Tuning a minibinder against a fungal thioesterase-like protein

The target was a fluoroacetyl-CoA-specific thioesterase-like domain-containing protein from leotiomyceta.

Target sequence: MSKPDPQLNSTITATFTVRPNDLASAISPDPNDRFPAVFSTSRLVALMEIASARLLEPCLSPGQLSVGVRIDVTHSAPTPEGTEVTAEAKFVGREGKLFVFEVIARDPAGEIGRARHERAIINVERLENAARKRILEGERVPRQGEL

Starting minibinder: SEEEEEEVQRKSLLTMLHLMSQLANGKSSKEVKKIAREFFAELDKKFSKFFKLRLRFRKVKYEKDNKEYLQIEVTVFDKKGDKLMSFSFPQLEK

Co-folded model of the target and the binder:
């Protein structure tokens, strides 16, 4: 028997302080890829995923986690290093098997982004095995004589 | 470590907050406040070694359906007083 969904419109927050590795200037290992030293959109997305996943934590059975399937994000204000940022995820319903979230992120000056985010609950072992199999089977080339 | 144990306790607390929201679902505002206060008192006692908890009630109006809701919010602080997370859920005001 599956666990109940979160209450409609329930929310949870996730908070961290912007580190050097969270800056857009830290996205690429190639120093020729230049970006400004402000909170990166990729790390904003990560924080939004964390908040959404926390809201699903009580809904997981043993061996399960959630994974992100879709995110549509707007990053509307820059945040400097050393600043606290908070993402608040709200559960807004289901689309089929997907859990749908509306997420708003803020720093001390106000809203810095918002997203619509969709997550699926999965069995971890099955997912990781399928991922490995995809790569191994895609690399196999029939050898002469195997027929 | 103490940090790993705190995280285990945070996840346990979140599970119990989720249960509280399920028990309150569909109840009148008076019943919701009663459930929330009773549940909160037990959580505050159970987790006092690790967290400081705060319960608040707010009235909010959602533009989508133009109805008033009672929002129940539980904020979780660590022993140093830093905010760790805030969990909330609404129930129709009635």
């Amino acid at each position: 028997m599956s666990k109940p969904d979160p209450q409609l419109n329930s929310t949870i927050t996730a908070t961290f302080t912007v580190r050097p590795n969270d800056l857009a200037s830290a996205i690429s290992p190639d120093p020729n890829d230049r970006f400004p030293a402000v909170f990166s959109t990729s790390r904003l997305v990560a924080l939004m995923e964390i908040a959404s996943a926390r809201l699903l934590e009580p809904c997981l059975s043993p061996g399960q986690l959630s994974v992100g399937v879709r995110i549509d994000v707007t990053h509307s204000a820059p945040t400097p290093e050393g600043t606290e940022v908070t993402a608040e995820a709200k559960f807004v319903g289901r689309e089929g098997k997907l859990f749908v979230f509306e997420v708003i992120a803020r720093d001390p000056a106000g809203e810095i982004g918002r997203a619509r985010h969709e997550r699926a609950i999965i069995n971890v072992e099955r997912l990781e095995n399928a991922a490995r199999k995809r790569i191994l089977e895609g690399e196999r080339v029939p050898r002469q004589g195997e027929l | 470590s103490e940090e790993e144990e705190e995280e285990v306790q945070r996840k346990s607390l979140l599970t119990m907050l989720h249960l509280m929201s399920q028990l309150a679902n569909g109840k009148s505002s008076k019943e919701v406040k009663k459930i929330a206060r009773e549940f909160f008192a037990e959580l505050d006692k159970k987790f006092s070694k690790f967290f400081k908890l705060r319960l608040r009630f707010r009235k909010v109006k959602y533009e989508k359906d133009n109805k008033e809701y009672l929002q129940i919010e539980v904020t979780v602080f660590d022993k140093k007083g830093d905010k760790l997370m805030s969990f909330s859920f609404p129930q129709l005001e009635k």

All structures and changes in binding described here were computed, not measured.

The first variant was K11R/F89I. K11, in the binder's first helix, lay against the target's E57, and F89, in its third strand, against target Q7 and S10. Predicted affinity diminished versus the starting design, which remained the working design. R11 only grazed E57, and I89 kept S10 but lost Q7, suggesting that the shorter, branched side chain covered less surface than the ring.

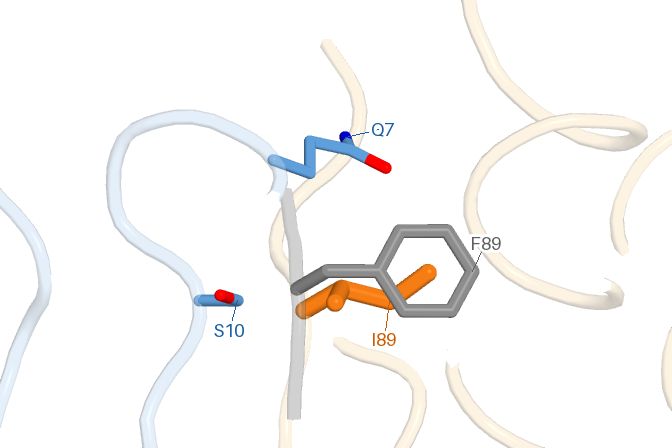
F89I beside target Q7 and S10, with the old side chain gray, the new one orange and target residues blue. These views use one predicted model apiece and draw its polar contacts as dashes; the description keeps to bonds found in a majority of the models.

In R10L/P90K, the binder's R10 had formed a salt bridge with target E57, and P90 had rested on target N9. Compared with the working design, this variant showed a large loss of predicted affinity. No reliable binding pose emerged. Removing the charge pair may have been costly, although losing the rigid proline could also have contributed.

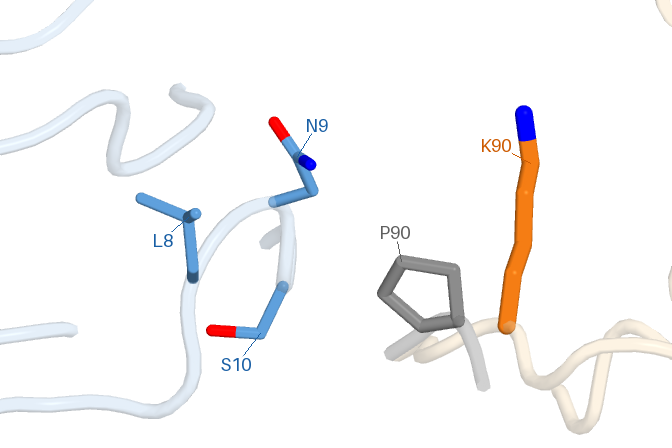
P90K with target L8, N9 and S10.

H18F/F87Y changed a helix histidine that touched target P58 and a strand phenylalanine that touched target L55. These mutations made the binder a stronger predicted partner, and both entered the working design. F18 spread across the target's P4, D5, P58 and C59, while Y87 kept L55. Aromatic rings stack well on proline, so the broader contact plausibly helped, though neither mutation was tested alone.

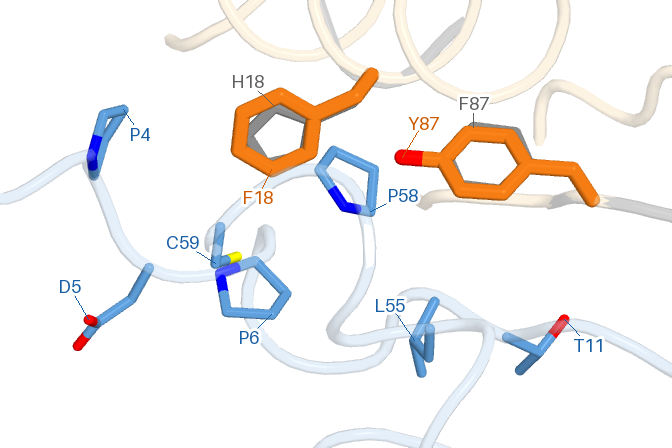
H18F and F87Y with target P4, D5, P6, T11, L55, P58 and C59.

R10I/S86W altered the arginine paired with target E57 and a serine whose backbone hydrogen-bonded to target T13. Predicted affinity fell far below that of the working design. W86 preserved the backbone bonds and added contacts with the target's T86 and E88, but I10 had no stable partner. The extra surface apparently could not make up for the missing salt bridge.

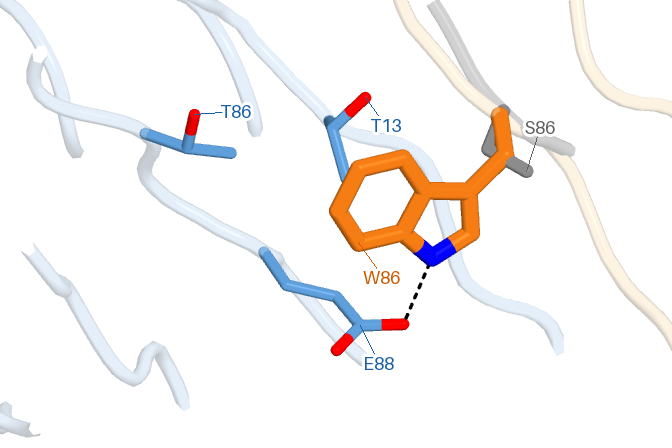
S86W with target T13, T86 and E88.

Q22I/S88E replaced a glutamine that touched target P4 and bonded to the backbone of D5, and a serine that hydrogen-bonded to target T11. Relative to the working design, modelled affinity dropped sharply. I22 merely brushed the target's P4 and Q7. The new glutamate kept the T11 bonds but sat near the target's own E88, so charge repulsion may have compounded the lost hydrogen bond at position 22.

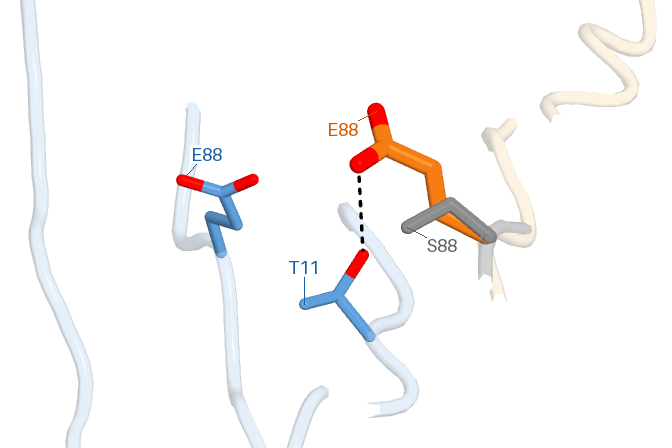
Binder S88E with target T11 and E88.

In T15I/M85H, the binder's T15 had only skimmed target P58, while M85 lay on target I12. Swapping in the pair gave a much weaker predicted binder. I15 now packed against P58 and H85 still met I12, though the binder's Q22 lost its bond to target D5. Polar histidine may suit an isoleucine neighbor less well than flexible, nonpolar methionine does.

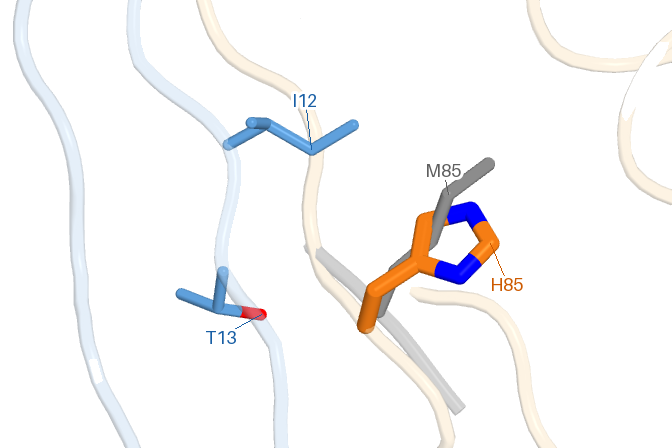
M85H with target I12 and T13.

L14M/Y87L changed a helix leucine lying against target I12, E57 and P58, along with the tyrosine on target L55. Computed affinity was greatly diminished. M14 lost E57, and L87 touched I12 instead of L55. Both replacements were hydrophobic, so shape and reach probably mattered more than nonpolar character alone.

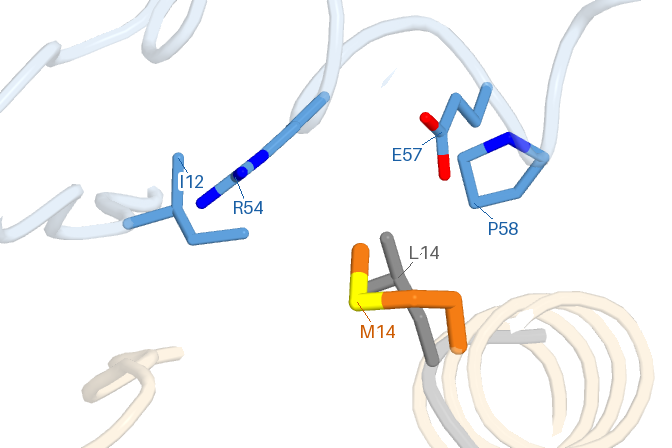
L14M with target I12, R54, E57 and P58.

F18L/S21Q replaced the ring spanning target P4, D5, P58 and C59, and a serine with a backbone hydrogen bond to target Q7. Against the working design, the variant lost predicted affinity. Q21 packed on Q7 and bonded to it, but L18 retained only P58, and the binder's Q22 lost its hold on target P4 and D5. Leucine seemingly gave up the ring's coverage without offering anything in exchange.

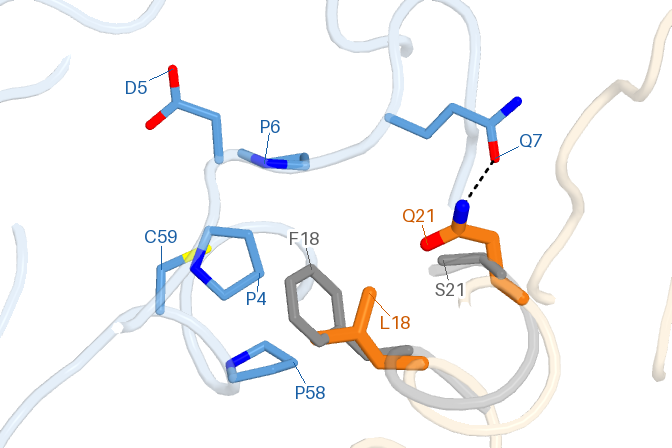
F18L and S21Q with target P4, D5, P6, Q7, P58 and C59.

L14Y/Q91K again changed the leucine on target I12, E57 and P58, together with a strand glutamine hydrogen-bonded to target Q7. The result was expected to bind much more weakly. Y14 reached the target's R54 and L55, bonding to the latter's backbone, but left E57, and K91 found no lasting contact. Either loss could have outweighed the gains.

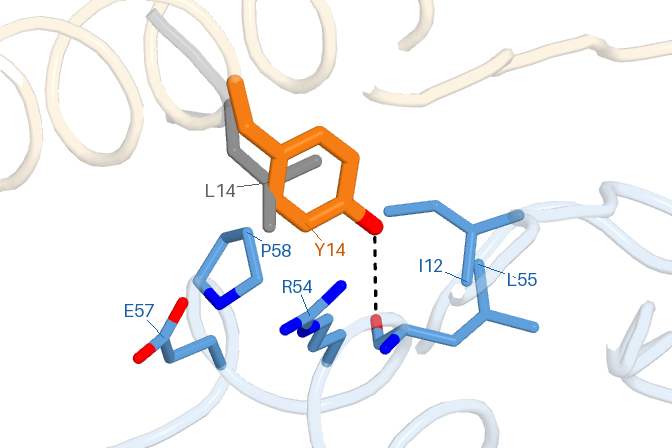
L14Y with target I12, R54, L55, E57 and P58.

L14N/F18Q put amides in place of two nonpolar helix residues, the leucine on target I12, E57 and P58 and the phenylalanine on target P4, D5, P58 and C59. Predicted affinity improved, and both mutations joined the working design. N14 hydrogen-bonded to the target's E57 and R54 backbone, while Q18 bonded to its L55 backbone and still touched P58. The binder's L84 also gained a backbone bond to R54, although bonds to target D5 and Q7 disappeared. Backbone carbonyls near a helix end often lack partners, and the amides probably satisfied them as hydrocarbon could not.

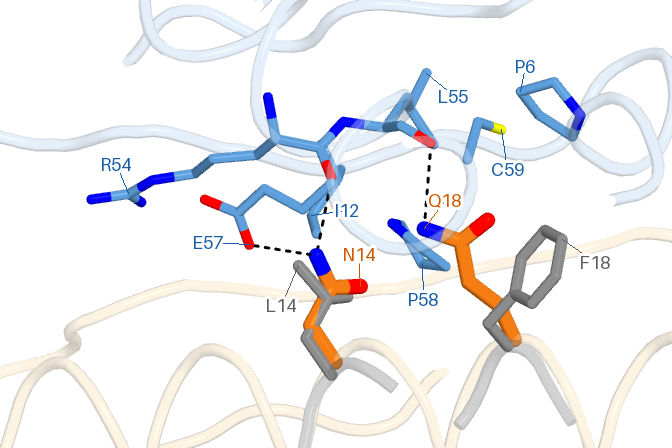
L14N and F18Q with target P6, I12, R54, L55, E57, P58 and C59.

N25L/Y62L involved a loop asparagine that grazed target Q7 and a first-strand tyrosine that by now had no consistent target contact. Compared with the new working design, the variant showed reduced predicted affinity. L25 packed on Q7 and L62 brushed target N9, while the binder's K11 slipped off target E57. These small changes did not clearly explain the decline.

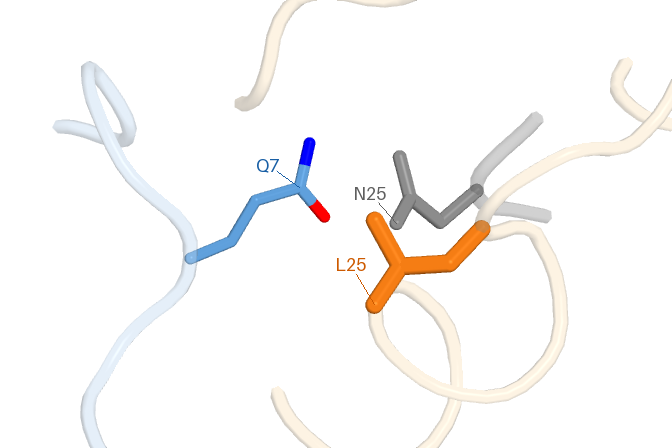
N25L with target Q7.

Y87K/S88E introduced charges where the tyrosine had covered target S10, I12 and L55 and the serine had paired its backbone with target T11. The swap left a far weaker predicted binder, with no dependable pose. Lysine was probably ill suited to the largely nonpolar patch, and the glutamate may again have been repelled by target E88.

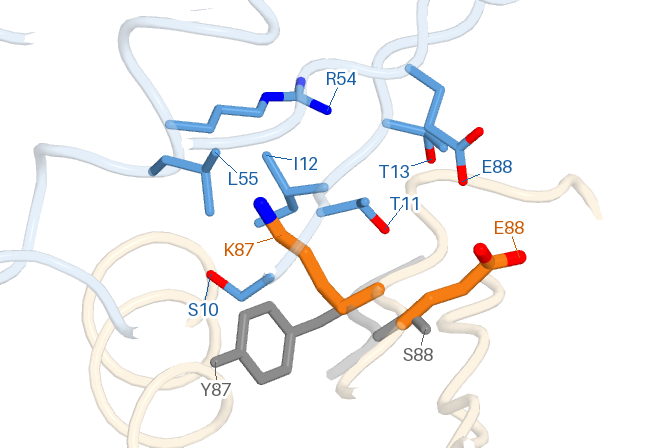
Y87K and S88E, overlaid on the working design's pose, with target S10, T11, I12, T13, R54, L55 and E88.

Q18F/L84V changed the glutamine that bonded to target L55 and touched P58, and the leucine whose backbone bonded to target R54. Predicted affinity was roughly retained, and the working design stayed as it was. V84 kept the backbone bond, while F18 traded the L55 bond for packing across target P4, D5, P6 and P58. Position 18 thus seemed to accept either solution, hinting that N14 had supplied much of the earlier gain.

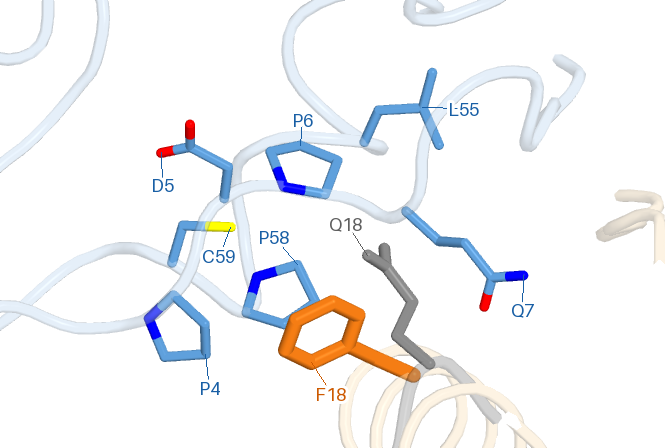
Q18F with target P4, D5, P6, Q7, L55, P58 and C59.

N14S/T15I altered the asparagine bonded to target R54 and E57 and the threonine now resting on target P58. Relative to the working design, computed affinity fell steeply. I15 packed on E57 and P58, but S14 made only glancing contacts, and the binder's Q18 shifted its bond from target L55 to R54. Serine was probably too short to bridge asparagine's two partners.

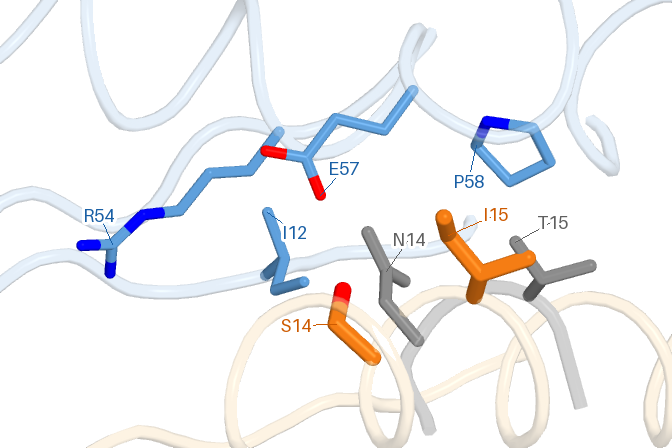
N14S and T15I with target I12, R54, E57 and P58.

N14L/K49S restored leucine in place of the asparagine bonded to target R54 and E57, and changed a second-helix lysine with no stable target contact. This yielded a much weaker predicted binder. L14 packed on target I12, E57 and P58 without hydrogen bonding, and the binder's Q18 lost its bond to target L55. Since S49 also stayed off the interface, the loss of N14 was the likelier cause.

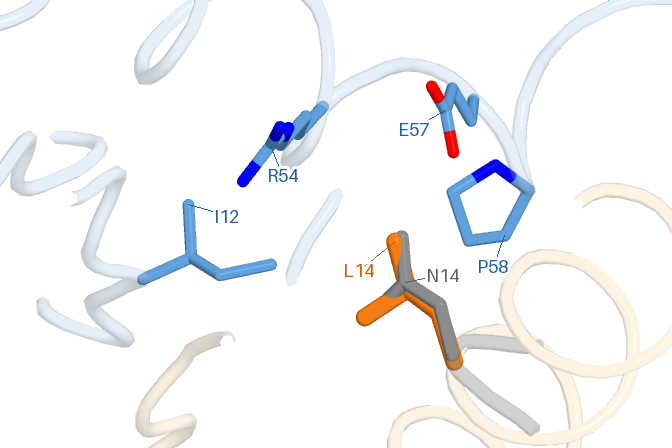
N14L with target I12, R54, E57 and P58.

In T15V/F89L, the threonine had touched target P58 and the phenylalanine target S10. Predicted affinity was far lower than in the working design. V15 lost steady contact, L89 moved to target Q7, and the binder's Q18 and L84 lost their bonds to target L55 and R54. Even these modest changes appeared to disturb the fit nearby.

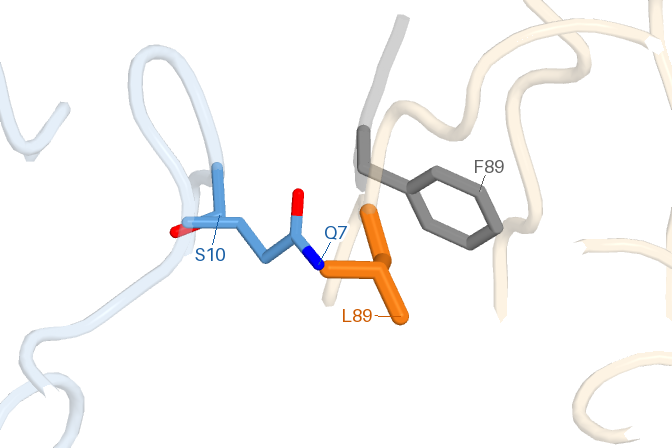
F89L with target Q7 and S10.

S21E/Q22L changed neighboring helix residues that lay on target Q7 and P4, respectively. By comparison with the working design, the variant showed a large modelled loss. E21 kept Q7 and bonded to target S10, but L22 hardly reached P4, and the binder's T15, L84 and M85 all lost contacts. The new bond may have come at the price of poorer seating overall.

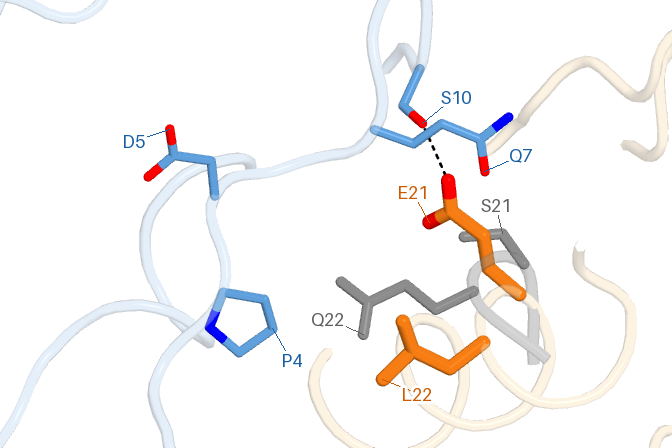
S21E and Q22L with target P4, D5, Q7 and S10.

S86L/S88L replaced the two serines whose backbones paired with target T13 and T11. Swapping in the leucines left the binder far weaker by prediction, and no credible pose was found. Leucine can make the same backbone bonds, so its bulk or nonpolar character beside these threonines may have disrupted the strand pairing.

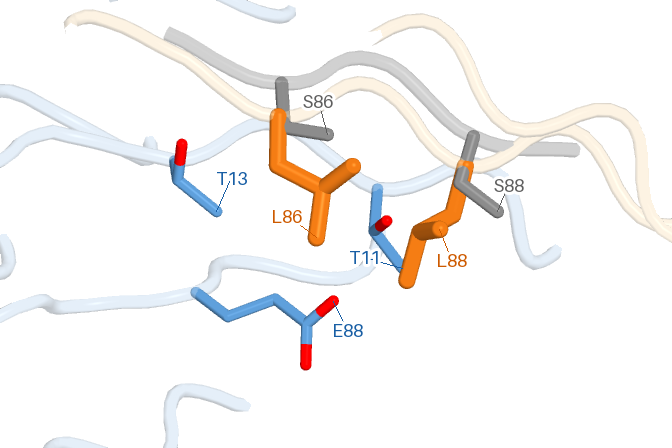
S86L and S88L, overlaid on the working design's pose, with target T11, T13 and E88.

The best design overall was therefore the L14N/F18Q variant, which differed from the start by L14N/H18Q/F87Y. It had a confidently modelled interface and far better predicted binding than the starting design.

Final sequence: SEEEEEEVQRKSLNTMLQLMSQLANGKSSKEVKKIAREFFAELDKKFSKFFKLRLRFRKVKYEKDNKEYLQIEVTVFDKKGDKLMSYSFPQLEK

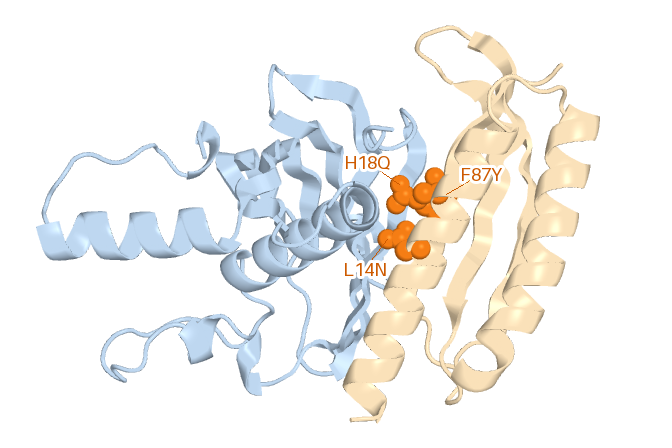
The final complex, with the target pale blue, the binder pale orange and side chains that differ from the start as orange spheres.

For this target, the predictions favor a binder that pairs a strand with the target's T11 and T13 while laying a helix against its R54, L55, E57 and P58. On the binder's helix, they favor arginine at 10 for the salt bridge, asparagine at 14 to bond to both E57 and the R54 backbone, and either glutamine or phenylalanine at 18. On its strand, they favor small serines at 86 and 88, methionine at 85 against target I12, and aromatic rings at 87 and 89.

The predictions argue against negative charge near the target's E88, lysine at binder position 87, bulky side chains at 86 and 88, and aliphatic replacements for the binder's R10, T15 or Q22. Because mutations came in pairs, each preference is an inference, but added nonpolar contact repeatedly failed to improve predicted binding when a well-placed polar interaction was lost.